Designing a helical binder for the nucleoid-associated protein Abu_0429

The target was Abu_0429, a nucleoid-associated protein from Aliarcobacter butzleri. Its binding site consisted of helices and loops near the two ends of the chain, rich in leucine, methionine and phenylalanine.

Target sequence: MFDGLDLKNLNLGDMLNQFQDMAKNAQNENASRIFTSKAGGGMVEISINGNSEVVDLKIDDSLLEDKDSLQILLISCMNDVIKQSDENKKMMAMNLMGGLGSFGQK

Starting binder sequence: SEAEYRRYLRRRTRYIKILLERLLEEVSRESPELAEKLEALIAAADSDDPILRAAFLEIGQEIVRYFPDDEQEEAAELALRS

Predicted complex (target, then binder):
């Protein structure tokens, strides 16, 4: 028991385990979320997961002889899919704060 | 406004960190296992991951509700001094 705390209803271990579960669940959900972007009318397509790992990359054969176009489309496509992932992380954080309303302050 | 909300969150974060760091000092003497878990919670306040920062706020604010009122008031005043 810790001095200076109202310990009638405090279970520190359970609350800290709840934090660990929240972090694990977010990591697991991020790994299963896939974000996809296309560029050049679909000649480049990139998919990443919520942990920022590239899971798929498709390049149309017509680009293999045009290095400058390929580089432009890859950069555009990658920047777009990173933006999608970042926006999803912000939404998940906002939902987490709202979903714990009964447990936290309003 | 978004700027006001961000200032509110920074102040809440500072407030919660003050109280959790005091709790950590006491927990460290009695339970290394709980201290390690509490350190992980406190570190989440400064994480690059917004989901971890949100989890810090939700769990941290619930823990600090159990502090005596005078400690909560003191920490709130200290959090305003930046």
């Amino acid at each position: 028991m810790f001095d200076g705390l109202d310990l009638k209803n405090l279970n520190l271990g359970d609350m800290l385990n709840q934090f660990q579960d929240m972090a694990k669940n977010a990591q697991n959900e991020n790994a299963s979320r896939i974000f996809t972007s296309k560029a050049g009318g679909g000649m480049v397509e990139i998919s990443i997961n919520g942990n920022s790992e590239v899971v798929d990359l498709k390049i149309d054969d017509s680009l293999l002889e045009d290095k400058d176009s390929l580089q432009i489309l890859l950069i555009s496509c990658m920047n777009d899919v990173i933006k999608q992932s970042d926006e999803n992380k912000k939404m998940m954080a906002m939902n987490l704060m709202g979903g714990l309303g009964s447990f936290g302050q309003k | 406004s978004e700027a006001e909300y961000r200032r509110y969150l920074r102040r809440r974060t500072r407030y919660i960190k003050i109280l959790l760091e005091r709790l950590l000092e006491e927990v460290s003497r009695e339970s290394p296992e709980l201290a390690e878990k509490l350190e992980a919670l406190i570190a989440a306040a400064d994480s690059d991951d917004p989901i971890l920062r949100a989890a810090f706020l939700e769990i941290g604010q619930e823990i600090v509700r159990y502090f005596p009122d005078d400690e909560q008031e003191e920490a709130a005043e200290l959090a305003l001094r930046s």

In the starting complex, the binder's second helix lay against target Leu16 and Phe19. Its third helix ran along target Met15, Phe19 and Met22 and also reached Met92, Ala93 and Met97. All structures and mutational effects described here were computed, and none was measured. Each candidate was made from, and compared with, the best design so far, called the parent.

1. The mutations A40Y, A55W and Q61T were predicted to be tolerated, with no net gain. Binder Tyr40 reached target Phe19, Gln20 and Ala23, where alanine had only grazed Phe19, and Trp55 added target Leu96 to the existing contacts with Phe19 and Met22. Position 61 stayed off the interface. Contacts lost elsewhere with target Ala26 and Met15 may have offset the added packing. The parent was retained.

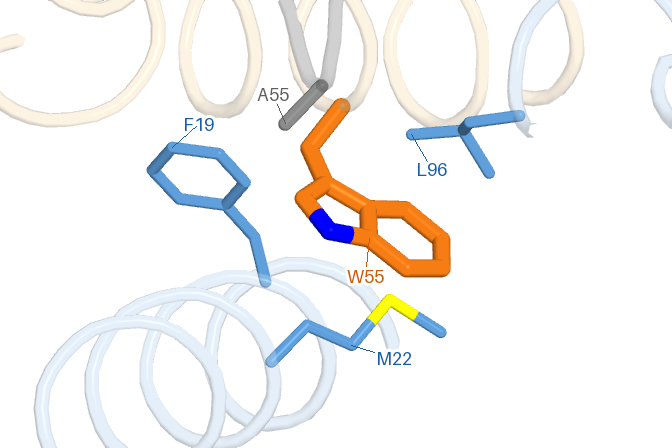
A55W is shown beside target Phe19, Met22 and Leu96, with the old side chain gray, the new one orange and target residues blue. Each close-up shows one of several predicted models, with close polar atoms joined by dashes; the discussion ignores those that don't recur across predictions.

2. E26I, V27A and E62Q were expected to leave affinity about the same. Binder Ile26 met target Phe2 as glutamate had, suggesting that this contact needed no charge. Ala27 lost a faint touch on target Leu12, and Gln62 loosened the contact with target Met15. None was kept.

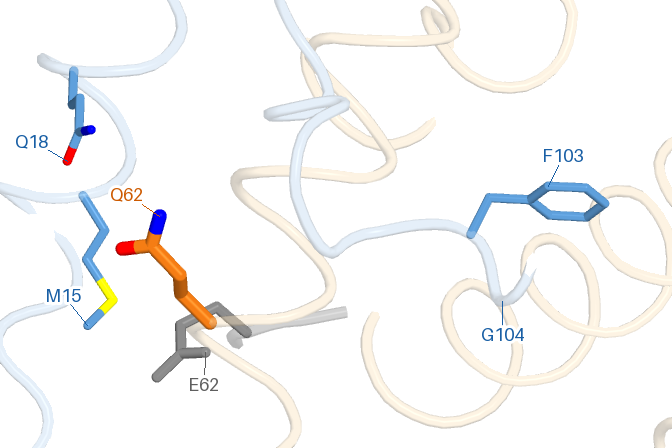
E62Q is shown with target Met15, Gln18, Phe103 and Gly104.

3. R12Y alone was predicted to be neutral. Binder Arg12 had no lasting partner, whereas the tyrosine lay against target Phe103, and binder Tyr5 and Tyr8 gained contacts nearby. Extra contact with the target's C-terminal tail apparently counted for little, and the parent was unchanged.

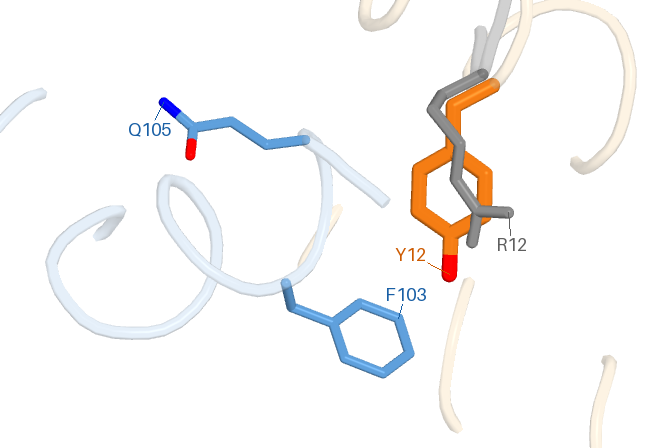
R12Y is shown with target Phe103 and Gln105.

4. The combination L9V, R12T and E62K was expected neither to help nor to hurt. Binder Val9 lost a marginal contact with target Met97, and position 12 remained unengaged. Lys62 rested on target Met15 despite the charge reversal, probably because lysine and glutamate both offer a hydrocarbon stem. The parent again stood.

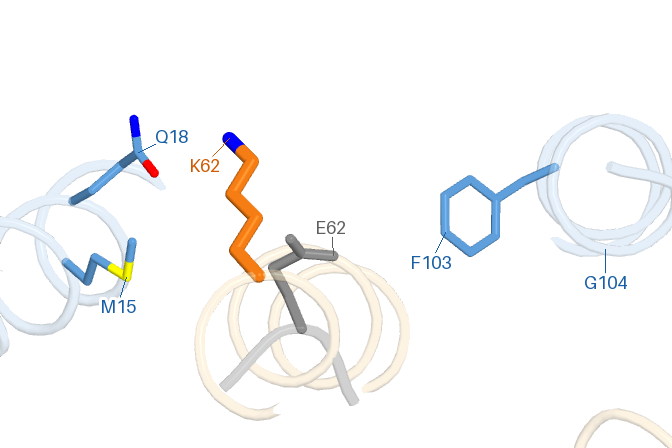
E62K is shown with target Met15, Gln18, Phe103 and Gly104.

5. Y5M, L34H and L52M were predicted to be advantageous. Binder Met52 kept leucine's contact with target Ala23 and added Phe19, plausibly because a flexible, sulfur-containing chain fits well against an aromatic ring. His34 settled against target Gly13, which leucine had only brushed, while Met5 lost a faint contact with target Met97. No mutation could be credited alone, and all three entered the new parent.

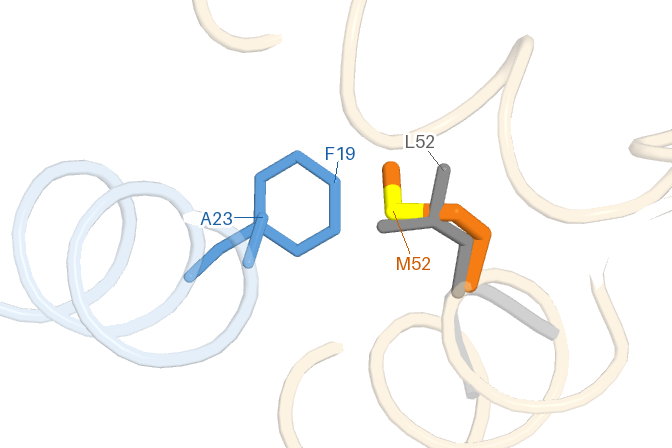
L52M is shown with target Phe19 and Ala23.

6. Together, E26Q, L38M and I63W were predicted to be tolerated without benefit. Binder position 26 exchanged target Phe2 for Gly4, Leu5 and Leu7, forming a hydrogen bond to the Leu5 backbone. Met38 stayed on target Leu16, and Trp63 extended beyond target Met15 to Leu10, Asn11 and Leu12. However, binder Leu23 and His34 lost target Leu12 and Gly13, respectively, which may have cancelled these gains. The candidate was set aside.

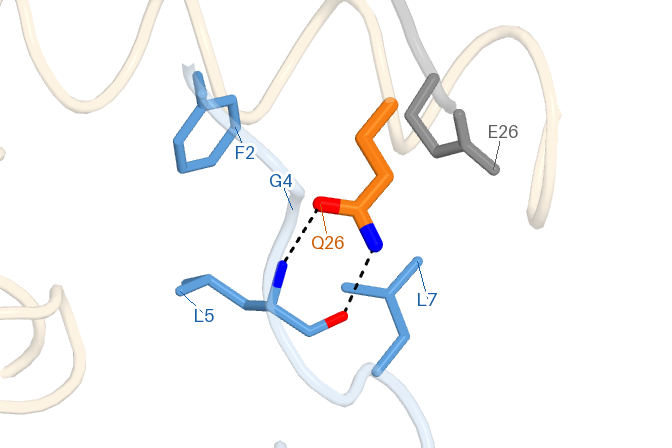
E26Q is shown with target Phe2, Gly4, Leu5 and Leu7.

7. L23M, D49V and P50D were expected to reduce affinity. Binder Pro50 had rested on target Lys89, whereas Asp50 met Met92 and formed a salt bridge with Arg33. Position 49 moved its light contact from target Lys89 to Asn30, and Met23 added target Leu5 to Leu12. The binder also shifted on the target, separating its Leu41 from target Leu16. The salt bridge apparently could not compensate for this rearrangement, and the parent was kept.

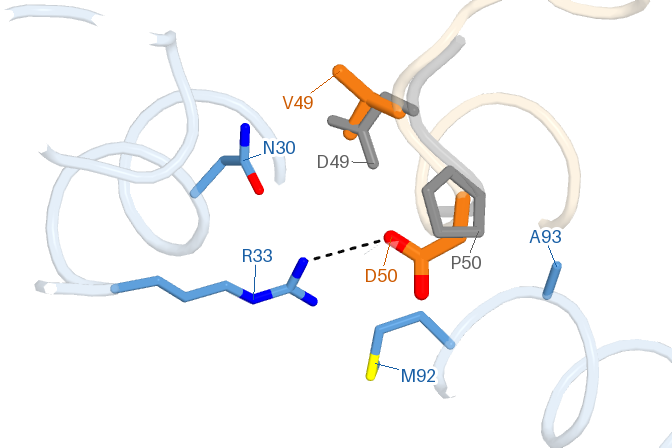
P50D and D49V are shown with target Asn30, Arg33, Met92 and Ala93, with the old binder superimposed on the new pose.

8. I16V, A55L and Y66K were expected to enhance affinity. In the parent, binder Ala55 touched only target Phe19, but leucine also reached Met22, Ala23 and Leu96, probably filling a hydrophobic space between the target's helices. Lys66 gave up tyrosine's contact with target Asn9, kept Leu10 and Met15, and hydrogen-bonded to the Leu10 backbone. Binder position 16 had no steady partner before or after. The three were carried forward together, their separate contributions unresolved.

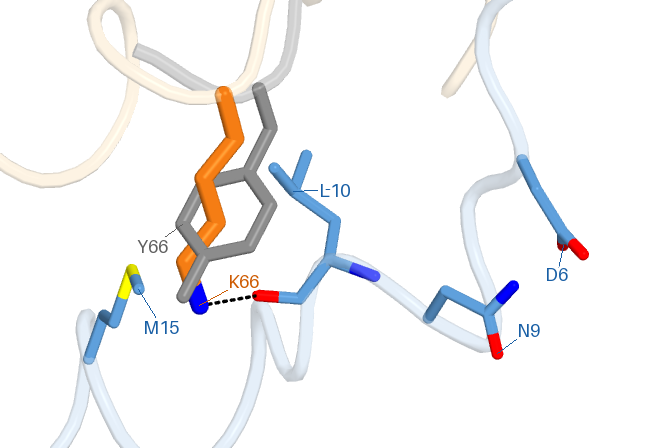
Y66K is shown with target Asp6, Asn9, Leu10 and Met15.

9. The set L19Y, I59L and E62Q was predicted to be damaging. Binder Tyr19 made a new contact with target Phe2, Leu59 added target Met22 to Gln18 and Phe19, and position 62 remained peripheral. Meanwhile, binder Leu23 lost target Leu12, Lys37 lost target Gln20, and Lys66 lost its hydrogen bond. These indirect losses may have outweighed the local gains, and the mutations were dropped.

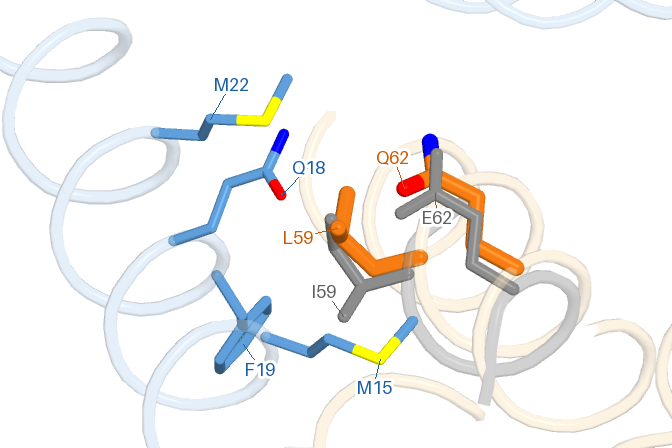
I59L and E62Q are shown with target Met15, Gln18, Phe19 and Met22.

10. Introducing I51Q, L55F and F67W was expected to hurt. Binder Gln51 kept target Met92 but traded packing against Lys89 for a hydrogen bond to Asn30. Phe55 added target Ala26 to leucine's partners, and Trp67 retained target Phe2 and Leu5. Binder Lys66 lost both its hydrogen bond and its contact with target Met15. Those losses, or the cost of partly burying a polar amide at position 51, could explain the result. The parent stood.

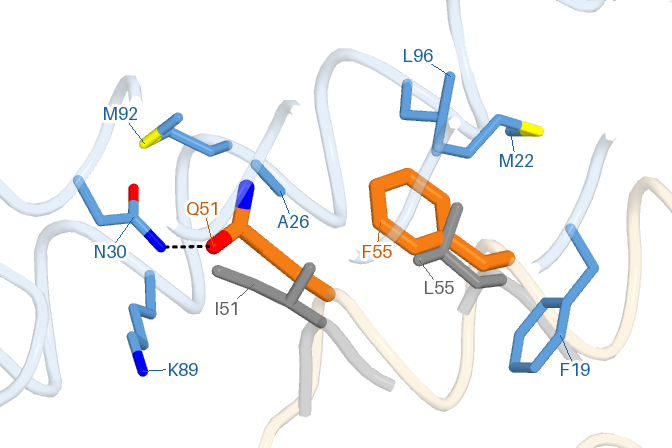
L55F and I51Q are shown with target Phe19, Met22, Ala26, Asn30, Lys89, Met92 and Leu96.

11. With H34E, L41I and I51V, affinity was expected to fall. The shorter binder Val51 held target Lys89 but no longer reached Met92. Position 34 moved from target Gly13 to Leu12 and Leu16, placing a charge beside nonpolar groups, while Ile41 preserved contacts with target Leu16 and Phe19. Binder Lys37 also lost target Gln20 and its hydrogen bond to Asn17. Any of these changes might have contributed, and the candidate was discarded.

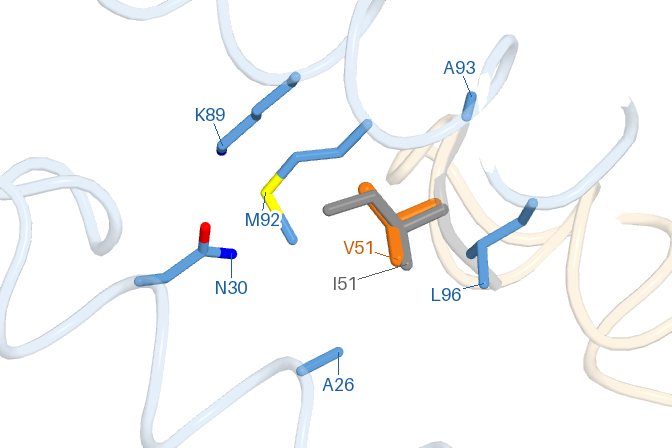
I51V is shown with target Ala26, Asn30, Lys89, Met92, Ala93 and Leu96.

12. L23Y, L38I and K66F were predicted to be damaging. Binder Tyr23 kept target Leu12 but exchanged Leu10 for Phe2 and Lys8. Phe66, whose ring cannot donate lysine's hydrogen bond, likewise left target Leu10, lying against Leu5, Leu7 and Met15. Binder Ile38 maintained contact with target Leu16, although binder Leu41 lost it. Release of target Leu10 offered a plausible explanation, and the parent was retained.

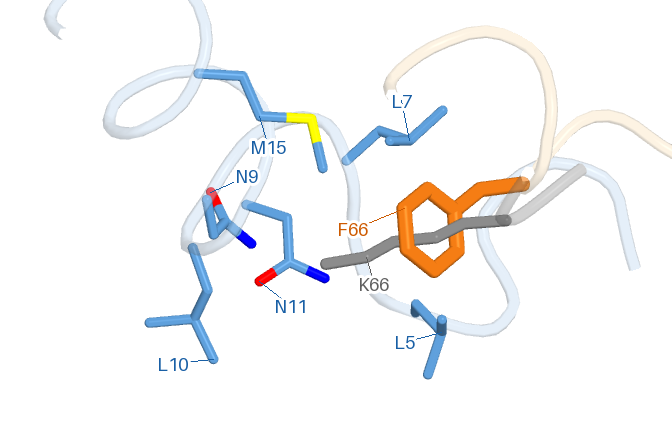
K66F is shown with target Leu5, Leu7, Asn9, Leu10, Asn11 and Met15.

13. The single mutation E58I was expected to help slightly. Binder Glu58 had only skimmed target Leu96 and Leu100, whereas isoleucine sat steadily against Leu96. Replacing a carboxylate with hydrocarbon probably suited this nonpolar surface. Elsewhere, target Met15 gained contact with binder Glu62 and lost it with Lys66. This candidate became the parent.

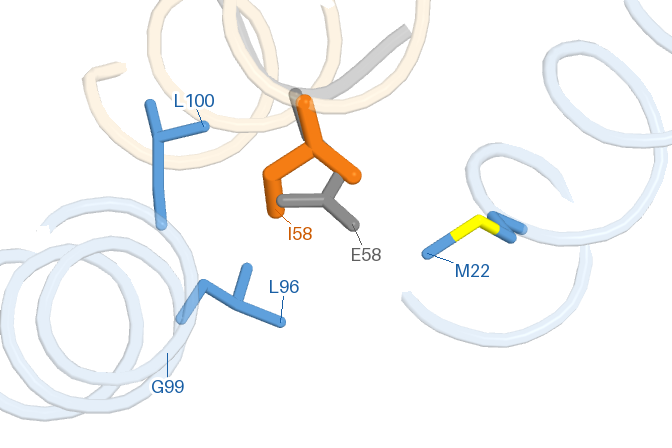
E58I is shown with target Met22, Leu96, Gly99 and Leu100.

14. M5F, combined with the reversions L55A and K66Y, was expected to reduce affinity. Binder Ala55 retained only target Phe19, giving up Met22, Ala23 and Leu96. Tyr66 spread across target Asp6, Leu7, Asn9, Leu10 and Met15, and a main-chain hydrogen bond with Leu7 replaced the bond to Leu10. Position 5 stayed off the target. The result supported the value of Leu55 and Lys66 as a pair without separating them, and the parent was kept.

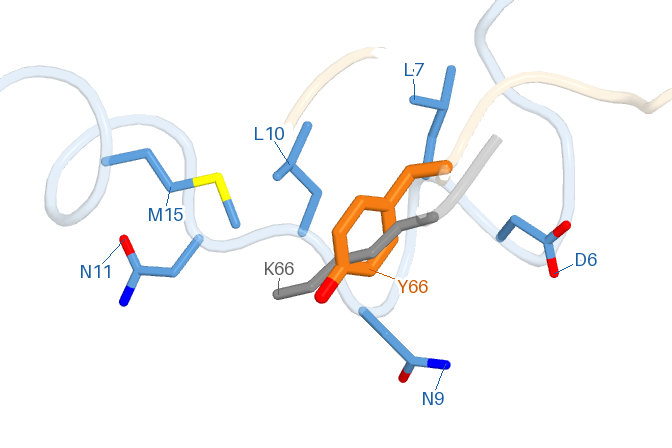
K66Y is shown with target Asp6, Leu7, Asn9, Leu10, Asn11 and Met15.

15. E30S, K66L and F67M were predicted to be tolerated, with little overall change. Binder Leu66 lacked the hydrogen bond but kept target Leu10 and added Met15. Position 67 switched from target Leu5 and Leu10 to Phe2, and position 30 still only grazed target Leu7. The lysine's hydrogen bond therefore seemed dispensable in this setting. The parent was unchanged.

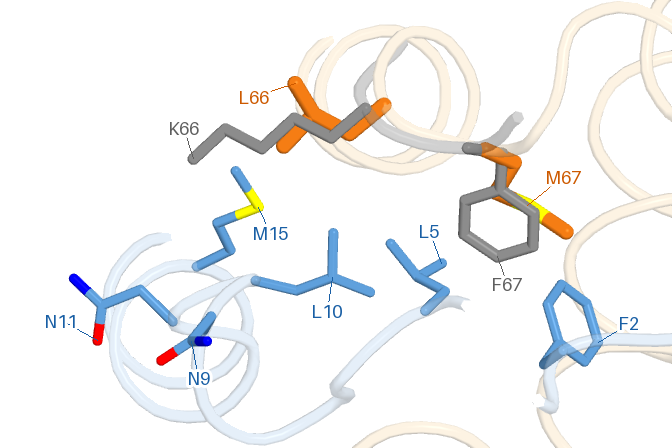
K66L and F67M are shown with target Phe2, Leu5, Asn9, Leu10, Asn11 and Met15.

The best design overall was candidate 13, carrying Y5M, I16V, L34H, L52M, A55L, E58I and Y66K. It was predicted to be far better than the starting binder, and its interface was modelled with confidence.

Final binder sequence: SEAEMRRYLRRRTRYVKILLERLLEEVSRESPEHAEKLEALIAAADSDDPIMRALFLIIGQEIVRKFPDDEQEEAAELALRS

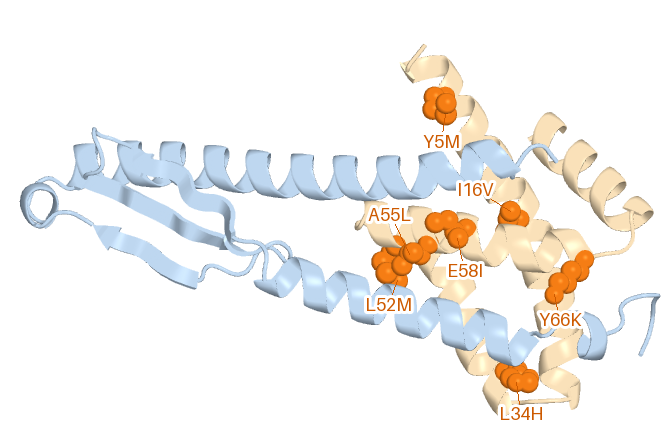
The final complex is shown with the target pale blue, the binder pale orange and side chains that differ from the start as orange spheres.

The predictions favored a continuous hydrophobic face spanning the target's helices. Binder Leu38, Leu41 and Ala44 covered target Leu16 and Phe19, while Met52, Leu55 and Ile59 clustered around target Phe19, Met22 and Ala23. Binder Ala54, Leu55, Leu57 and Ile58 extended this face to target Leu96 and Met97. Medium-sized nonpolar side chains appeared to suit positions 52, 55 and 58, although only the slight benefit of Ile58 was isolated. Candidates with aromatic residues at position 55 brought no gain.

At the edges, the favored designs kept binder Pro50 and Ile51 by target Lys89 and Met92, Leu23 on target Leu10 and Leu12, and Lys37 hydrogen-bonded to target Asn17. Either lysine or leucine served at position 66, beside target Leu10. With the caution that these mutations came in groups, the predictions argued against an acid at 34 or 50, a polar or shorter residue at 51, a return to alanine at 55, methionine or tyrosine at 23, and an aromatic ring at 66. Extra contacts with the target's terminal tails gave no reliable benefit, so the modelled advantage lay in filling the central helical surface while preserving the packing around it.